# Mutating an antibody against ribosomal protein L29

The starting design was an antibody Fv that lay across a largely helical target, 50S ribosomal protein L29 from the bacterial candidate phyla. All structures and outcomes here came from computer prediction, and real binding may differ.

Target sequence: MFQTDEKYERKLKSLQLELMNLGSLKDKLERQLLYDKLSPGAEKLINIRLVQIRKCYIAKLYQLRDHKDGKTTD

Starting design: VH: EVQLVESGGGLVQPGGSLRLSCAASGYTINSLVIHWVRQAPGKGLEWVGMITPVKGLTRFNPNFKDRFTISADTSKNTAYLQMNSLRAEDTAVYYCATFQGGGLALGYWGQGTLVTVSS VL: DIQMTQSPSSLSASVGDRVTITCKSSQSITDSGGGPGAAAWYQQKPGKAPKLLIYWTLNLQSGVPSRFSGSGSGTDFTLTISSLQPEDFATYYCQQGNIFSLTFGQGTKVEIK

Predicted starting complex, target first:
């Protein structure tokens, strides 16, 4: 890996924070689907939001792994 | 920590019925999603269905929708798989399992209960 | 209706070998009602319940050795064992789905030469 320790740690913390925020939102919406009484319209809307949030979440998981493996140089 | 224990398996004749139990401990079943998964001897895992006990919401693998039902009794902290019109191909170990928090993956499994459908 | 196909169905390898198992879904999970890209992998030994190894394609379950890793996107997912150990003799299953519906692959039996 070739980054300064400070630059590496800032990017690492940024990715971890983004994952935490996306993860929290994902978990909140999944719990609503599992545990709340929802109208069919609300259920559909939550599912649409979940598709996008999950795409972002998995993309961030890959970015974190790549950062830890030293594949990013900037 | 969630623990799950299946019971109620045994020998049953074709066309018969059997009710399996999945007793949970360490957590109220109202906080869980209970999945049933089966495995025929020498075969792979097959998802049967699920329940959210707090909502009474169930979903099934279409292969089982007409013959199997899933219910829960929150006062006994137990979910049930009711199997009707049993066939020889229903011979399997039946597991109950639940999600590990934060994922769509079954992190907690019981040890299974064997159902044998044979004349 | 989503189908999961694992390959190979069985394999034989020596201790220390790198082992790769693939899993392919018949369609993208993100298009089937909100279960996007979430693959899980399980290990099962004879007479035992399955044990979760990997969830969300990449995440290693707590207590699982770091020689196990996952990757994939879209319809194609892999489980890799970087250096096979004697205790890794088992059958491995992939699983995809959403919070309401799960589908397992048919399994891959790993035998040690």
């Amino acid at each position: 890996m070739f980054q300064t320790d400070e630059k590496y740690e800032r990017k690492l913390k940024s990715l971890q924070l983004e994952l935490m925020n996306l993860g929290s939102l994902k978990d909140k919406l999944e719990r609503q689907l599992l545990y709340d009484k929802l109208s069919p319209g609300a259920e559909k809307l939550i599912n649409i939001r979940l598709v996008q949030i999950r795409k972002c979440y998995i993309a961030k998981l890959y970015q974190l792994r790549d950062h830890k493996d030293g594949k990013t140089t900037d | 920590e969630v623990q799950l224990v299946e019971s109620g398996g045994g020998l049953v004749q074709p066309g018969g019925s059997l009710r399996l139990s999945c007793a949970a401990s360490g957590y109220t079943i109202n906080s869980l999603v209970i999945h049933w998964v089966r495995q025929a001897p020498g075969k792979g895992l097959e998802w049967v269905g699920m329940i959210t006990p707090v909502k009474g919401l169930t979903r099934f693998n279409p292969n089982f929708k007409d013959r199997f039902t899933i219910s829960a009794d929150t006062s006994k902290n137990t979910a049930y798989l009711q199997m009707n019109s049993l066939r020889a191909e229903d011979t399997a170990v039946y597991y109950c399992a639940t999600f590990q928090g934060g994922g769509l993956a079954l992190g907690y499994w019981g040890q299974g209960t064997l159902v044998t459908v044979s004349s | 209706d989503i189908q999961m196909t694992q390959s190979p169905s069985s394999l034989s390898a020596s201790v220390g070998d790198r082992v790769t198992i693939t899993c392919k879904s018949s369609q993208s999970i993100t298009d089937s009602g909100g279960g996007p890209g979430a693959a899980a992998w399980y290990q099962q030994k004879p007479g035992k319940a399955p044990k979760l190894l990997i969830y969300w394609t990449l995440n290693l379950q707590s207590g699982v050795p770091s020689r196990f890793s996952g990757s994939g996107s879209g319809t194609d997912f892999t489980l890799t064992i970087s250096s096979l150990q004697p205790e890794d003799f088992a059958t491995y299953y992939c699983q995809q789905g959403n919070i309401f519906s799960l589908t397992f692959g048919q399994g891959t039996k790993v035998e040690i030469k």

Antibody residues are marked HC (heavy chain) or LC (light chain) and numbered sequentially along each chain. Residues with neither label belong to the target.

HC V33, T52, V54 and K55 gathered around target L34 and Y35, with LC I99 and F100 nearby on the stretch from E30 to L34. LC W56 lay against K26, R54 and Y57, while LC L58 and N59 reached L61. Each step was compared with the parent sequence, the best design up to that point.

## Step 1: HC S31N, HC T52V, LC A38L and LC L58T

These four mutations made the modelled interaction much stronger and formed the new parent sequence. In CDR-H2, HC V52 replaced a hydroxyl with a methyl and added Y35 to its contact with L34. In CDR-L1, LC L38 reached K26 and Y57, where alanine had made no steady contact. HC N31 kept the backbone hydrogen bond to Y35, while the smaller LC T58 gave up packing on L61 and Y62.

The pose also shifted: LC W56 lost its packing, LC D31 formed a salt bridge with K55, and HC G101 bonded to R31. Better hydrophobic fit may have helped, but no single mutation could be credited.

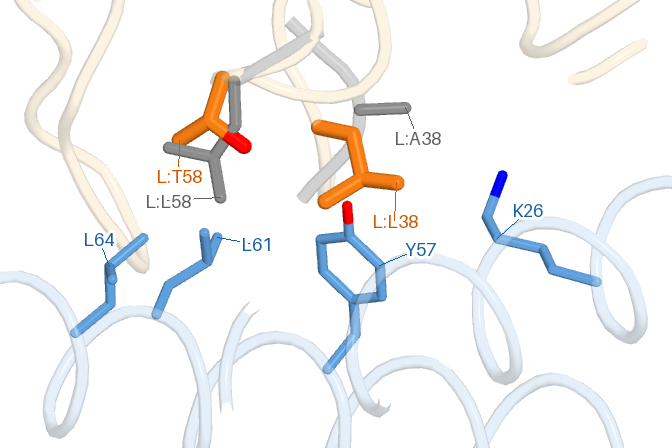
LC L58T and A38L near target K26, Y57 and L61, with the old binder laid onto the new pose (old side chains gray, new ones orange, target blue). These views use one predicted model apiece and draw its polar contacts as dashes; the text goes by what most predictions agree on, which may be fewer bonds.

## Step 2: HC Q100W and LC T57W

Predicted affinity was far lower with tryptophans at HC 100 and LC 57. LC W57 extended threonine's contact with L61 to Y57 and I58, but HC W100 lost glutamine's backbone hydrogen bond to R31. The HC G101 bond and LC D31 salt bridge went too, suggesting that the added bulk disturbed the wider fit.

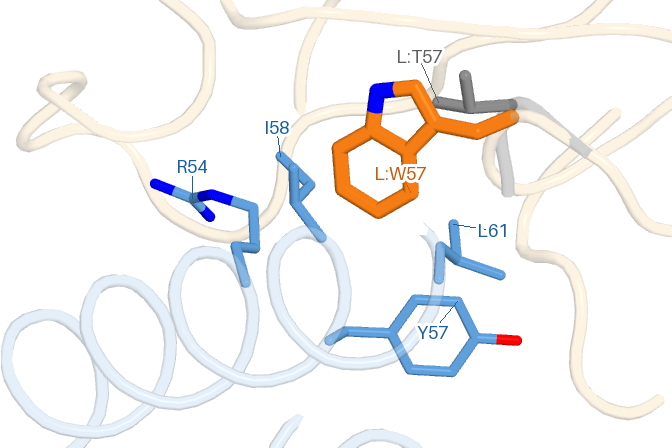
LC T57W near target Y57, I58 and L61, with the old binder laid onto the new pose.

## Step 3: LC N59E and LC F100L

This pair ranked about level with the parent sequence and was not kept. LC E59 in CDR-L2 packed against M20, which asparagine had only grazed, while the smaller LC L100 in CDR-L3 lost contact with L34. New backbone hydrogen bonds to D27 and N47 may have offset CDR-L1's losses at R54 and K55.

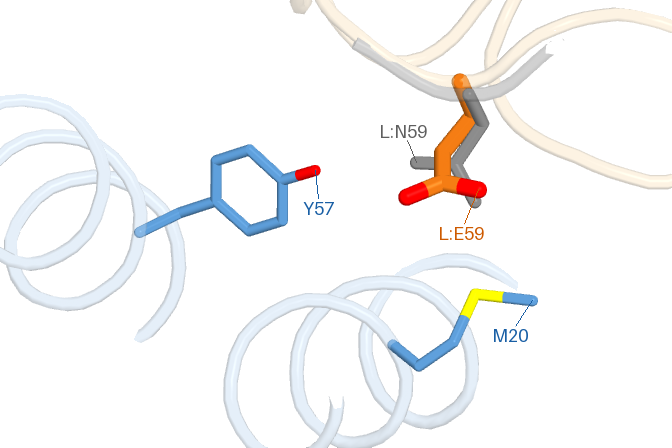
LC N59E beside target M20 and Y57.

## Step 4: HC L104I and LC I29V

Although chemically conservative, these mutations were predicted to impair binding severely. HC I104 in CDR-H3 lost leucine's light touch on E30. LC V29, one carbon shorter than isoleucine, kept R54 but no longer reached K55 or I58. Polar links to R31, R54 and K55 also disappeared, so both loops may have sat less well.

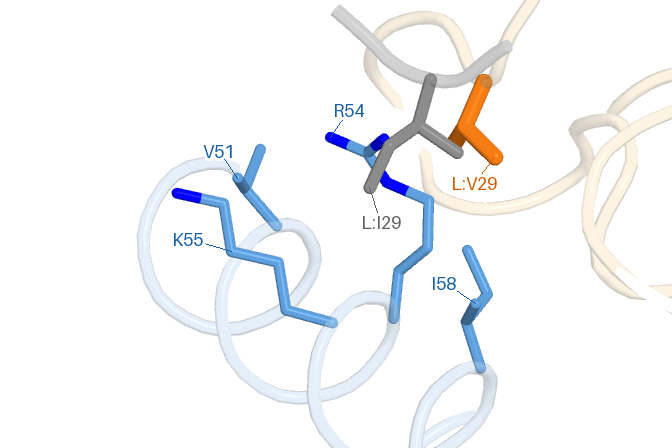
LC I29V with target R54, K55 and I58.

## Step 5: HC G103Y and LC G34Q

Replacing these two loop glycines ranked far worse. HC 103 only brushed D27, and LC 34 only brushed R54, both before and after, though HC K55 lost its packing on Y35. The contacts did little to explain so large a drop.

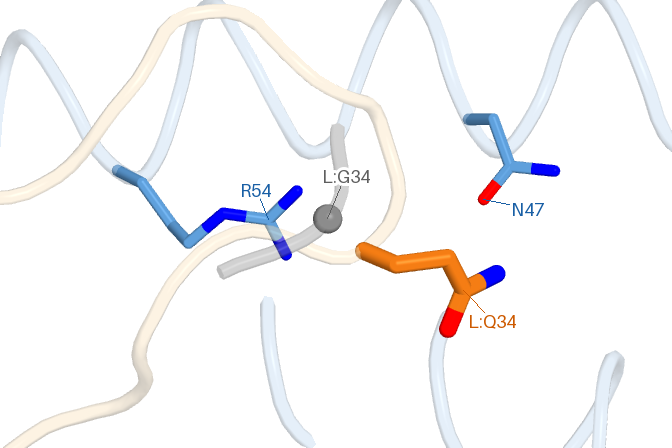
LC G34Q near target N47 and R54.

## Step 6: LC G34E and LC G37E

With two glutamates in CDR-L1, predicted affinity was higher, and both entered the parent sequence. LC E37 formed salt bridges with K26 and R54 where glycine had made no steady contact, despite lying near the like-charged E30. LC E34 still only skimmed R54, but the backbones of LC G35 and P36 gained hydrogen bonds to it. Negative charge plausibly suited this basic patch, although the two contributions were not separated.

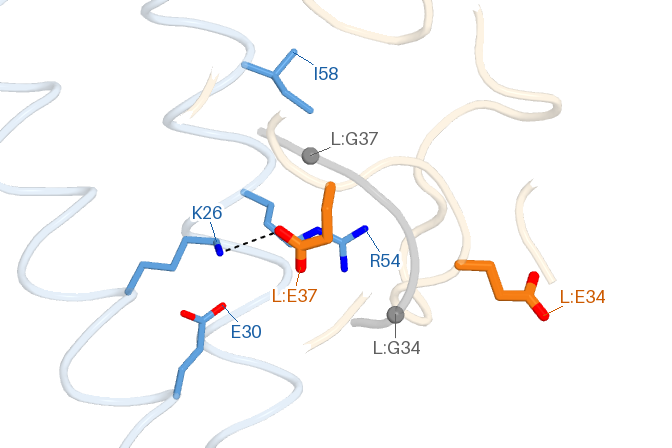
LC G37E and G34E with target K26, E30 and R54.

## Step 7: HC K55V, LC G35Y, LC P36Y and LC F100L

The modelled interaction became much weaker with this set, and no reliable pose emerged. In the parent sequence, HC K55 had hydrogen-bonded to the backbone of L33 and D36, which a valine side chain cannot do. The two tyrosines may also have reshaped the loop holding R54. LC F100 had touched L33 and L34 only lightly.

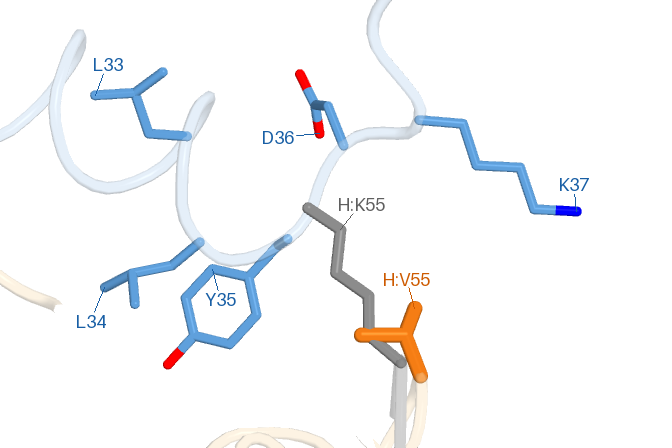
HC K55V near target L33, Y35 and D36, with the variant laid onto the earlier design's pose.

## Step 8: HC G101H, LC T30I, LC E37S and LC I99L

Together these were predicted to be very harmful. LC S37 gave up the salt bridges to K26 and R54, and the neighbouring LC D31 bridge also broke. HC H101 and LC I30 lost the faint contacts of their predecessors. LC L99 packed on E30, L33 and L34 just as isoleucine had, so the trouble probably lay elsewhere.

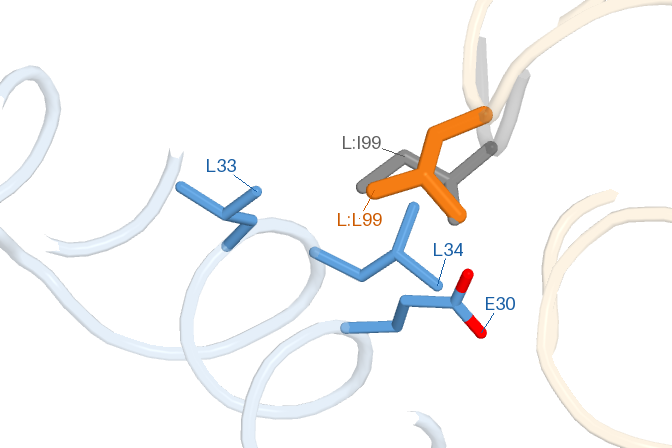
LC I99L against target E30, L33 and L34.

## Step 9: HC G102R and LC I99P

These mutations, one in each CDR3, were predicted to improve binding and were carried forward. HC R102 only grazed M20 and D27, and LC P99 kept E30 and L34 while releasing L33. The gains appeared nearby: HC G103 made a backbone hydrogen bond to D27, and LC W56 packed on M20 and D27. Replacing a flexible glycine and adding a rigid proline may have settled the loops.

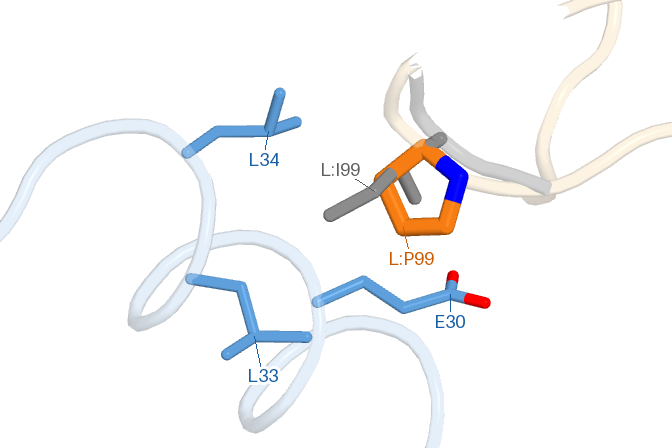
LC I99P with target E30, L33 and L34.

## Step 10: HC L104A and LC F100Y

Predicted affinity fell steeply with this pair. HC L104 had packed against E30, which alanine was too short to reach. LC Y100 kept L34 but lost L33, perhaps because its hydroxyl suited that nonpolar spot poorly. Two CDR-L1 backbone bonds to R54 were lost as well.

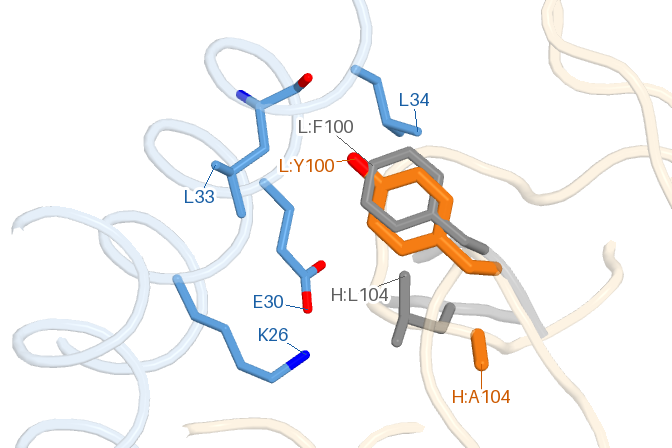
LC F100Y and HC L104A near target E30, L33 and L34.

## Step 11: HC L104F and LC W56L

This exchange of leucine and aromatic side chains ranked far worse, and the complex could not be placed with confidence. LC W56 had covered M20, G23 and D27, a surface probably too broad for leucine. HC F104 may also have been too bulky for the site beside E30.

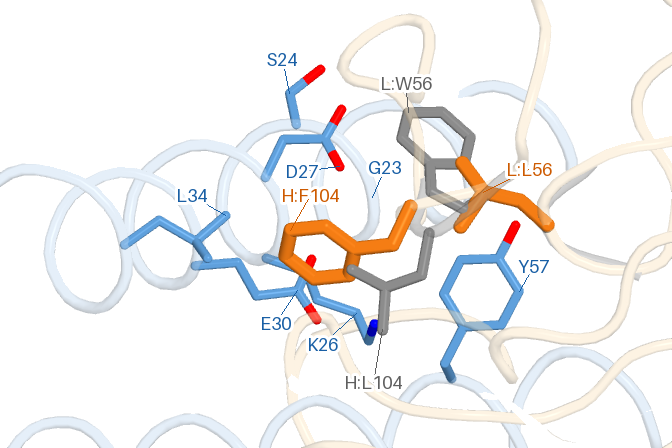
LC W56L and HC L104F near target G23, D27 and E30, with the variant laid onto the earlier design's pose.

## Step 12: HC L32F, HC F99Y, LC T30I and LC G35V

These four were predicted to be harmless but brought no gain, so the parent sequence stayed. LC V35 kept glycine's backbone bond to R54 and added packing on V51, R54 and K55. Meanwhile, HC Y99 loosened on L34, and HC N31 and V33 lost their hold on Y35. HC F32 remained marginal, and LC I30 made no steady contact. One patch seemed to gain what the other lost.

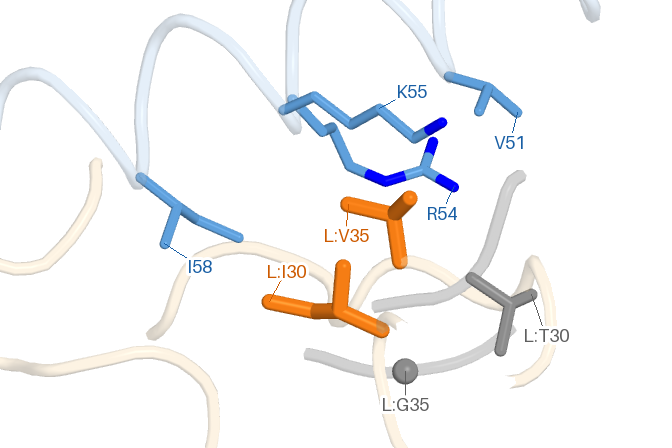
LC G35V and T30I near target V51, R54 and K55, with the old binder laid onto the new pose.

## Step 13: HC L104W and LC F100Y

Here the modelled interaction was much weaker. HC W104 hydrogen-bonded to E30 and extended leucine's packing to R31 and L34, but LC Y100 again lost L33. HC N31 let go of Y35, and LC I29 of R54 and K55. The large ring may have won its local contacts by displacing others.

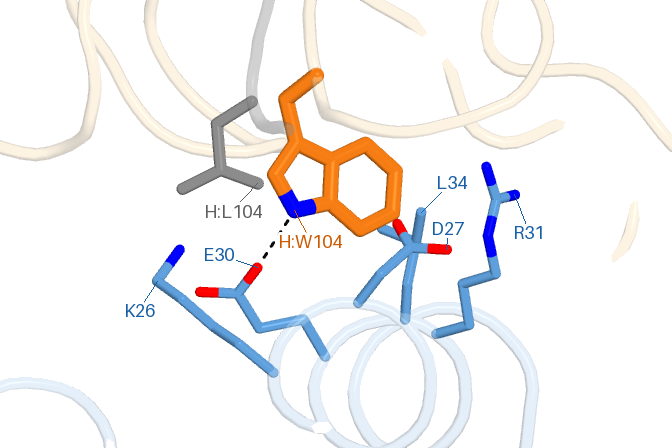
HC L104W among target E30, R31 and L34.

## Step 14: LC I29W and LC P99Y

Two aromatics in the LC were predicted to impair binding badly and left the pose uncertain. LC I29 had rested on R54, K55 and I58, and LC P99 on E30 and L34. Either site may have lacked room for a large ring.

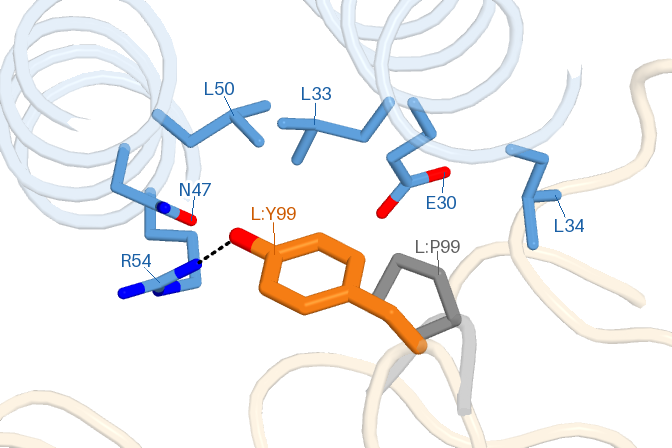
LC P99Y near target E30, L33 and L34.

## Step 15: LC P36G, LC L38P, LC T58L and LC L102W

This combination ranked far below the parent sequence, with no dependable pose. It replaced LC P36, whose backbone bonded to R54, and LC L38, which packed on K26 and Y57. Moving the proline could have reshaped CDR-L1. LC T58 had barely met L61 and LC L102 had no steady contact, so their roles remained unclear.

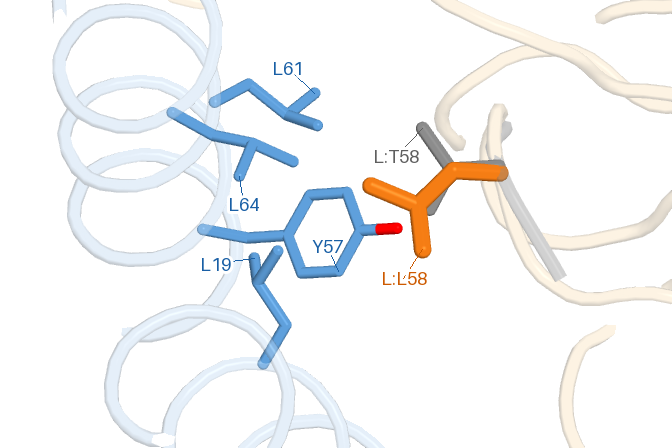
LC T58L near target Y57, L61 and L64.

## Step 16: HC L104S, LC G33K, LC G35L and LC E37G

Predicted affinity was much lower after these mutations. LC K33 and L35 lost their backbone bonds to R54, LC G37 lost both salt bridges, and HC S104 kept only a glancing contact with K26 and E30. Adding lysine while removing glutamate probably made CDR-L1 a poorer match for the basic patch.

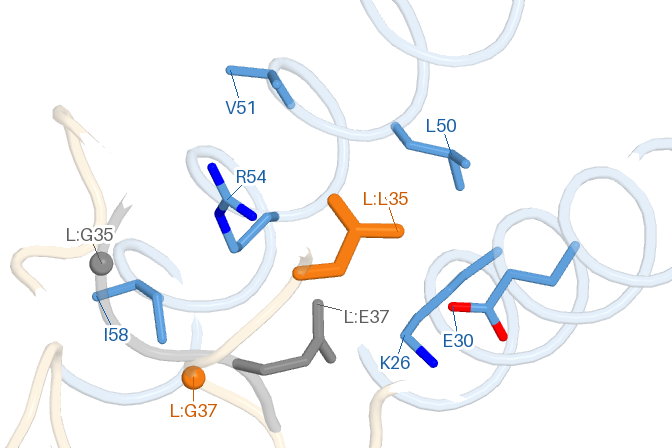
LC E37G and G35L near target K26, V51 and R54.

## Step 17: HC V52T and LC E37G

Restoring these two starting residues left predicted affinity essentially unchanged, and the parent sequence was retained. HC T52 lost Y35, and LC G37 lost the bridges to K26 and R54. New packing by HC K55, R102 and L104 may have compensated. The LC E37 salt bridges thus appeared dispensable in this setting.

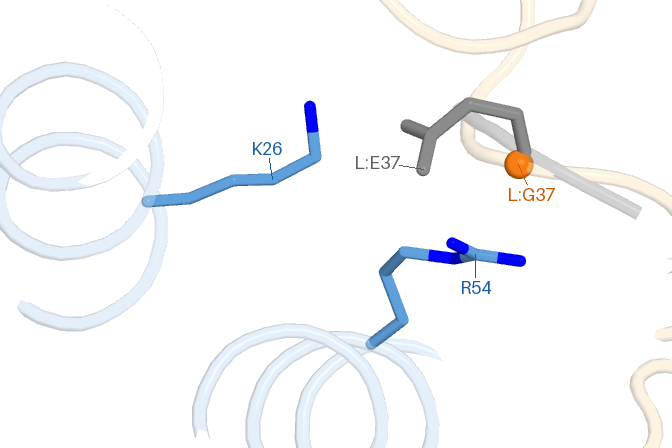
LC E37G with target K26 and R54.

## Step 18: LC I29V and LC D31N

This CDR-L1 pair ranked about the same and was not adopted. LC V29 lost isoleucine's packing on R54, K55 and I58, and the neutral LC N31 lost the K55 salt bridge. Fresh contacts with M20, R31 and R54 may have made up the difference. This cast suspicion on HC L104I in step 4, although the parent sequence had changed since then.

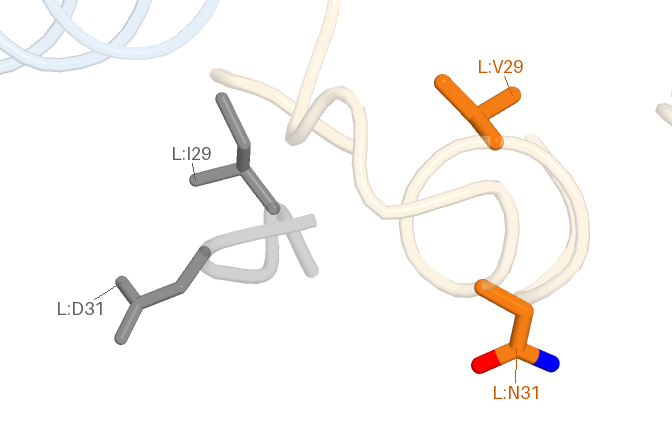
LC I29V and D31N, with the old binder laid onto the new pose and no target residue close enough to draw.

## The final design

The best design came from step 9. It carried HC S31N, T52V and G102R with LC G34E, G37E, A38L, L58T and I99P. It ranked far better than the start, and its interface was predicted with confidence.

Final design: VH: EVQLVESGGGLVQPGGSLRLSCAASGYTINNLVIHWVRQAPGKGLEWVGMIVPVKGLTRFNPNFKDRFTISADTSKNTAYLQMNSLRAEDTAVYYCATFQGRGLALGYWGQGTLVTVSS VL: DIQMTQSPSSLSASVGDRVTITCKSSQSITDSGEGPELAAWYQQKPGKAPKLLIYWTTNLQSGVPSRFSGSGSGTDFTLTISSLQPEDFATYYCQQGNPFSLTFGQGTKVEIK

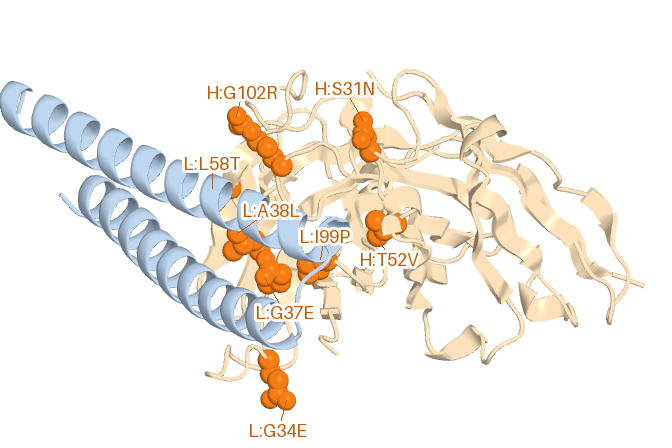
The whole final complex, with the target pale blue, the binder pale orange and side chains that differ from the start as orange spheres.

## What this target wants from a binder

The predictions favored nonpolar cover for target L33, L34 and Y35, supplied by HC V33, V52, V54 and F99 and LC P99 and F100, with HC K55 bonding to the target backbone. Along the helix from M20 to R31, they favored a broad aromatic at LC 56, backbone hydrogen bonds from HC G101 and G103, and leucine at HC 104. Every variant replacing that leucine ranked far worse, though each also carried other mutations.

Around K26, R54 and K55, the predictions favored an acidic CDR-L1 with its backbone bonded to R54 and LC L38 packed on K26 and Y57. The salt bridges from either LC D31 or LC E37 could be lost at little predicted cost. The combinations to avoid were those that put large aromatics at HC 100, 103 or 104 or LC 29 or 99, or rebuilt several CDR-L1 backbone contacts at once. Extra contacts at one residue were no sure sign of higher predicted affinity.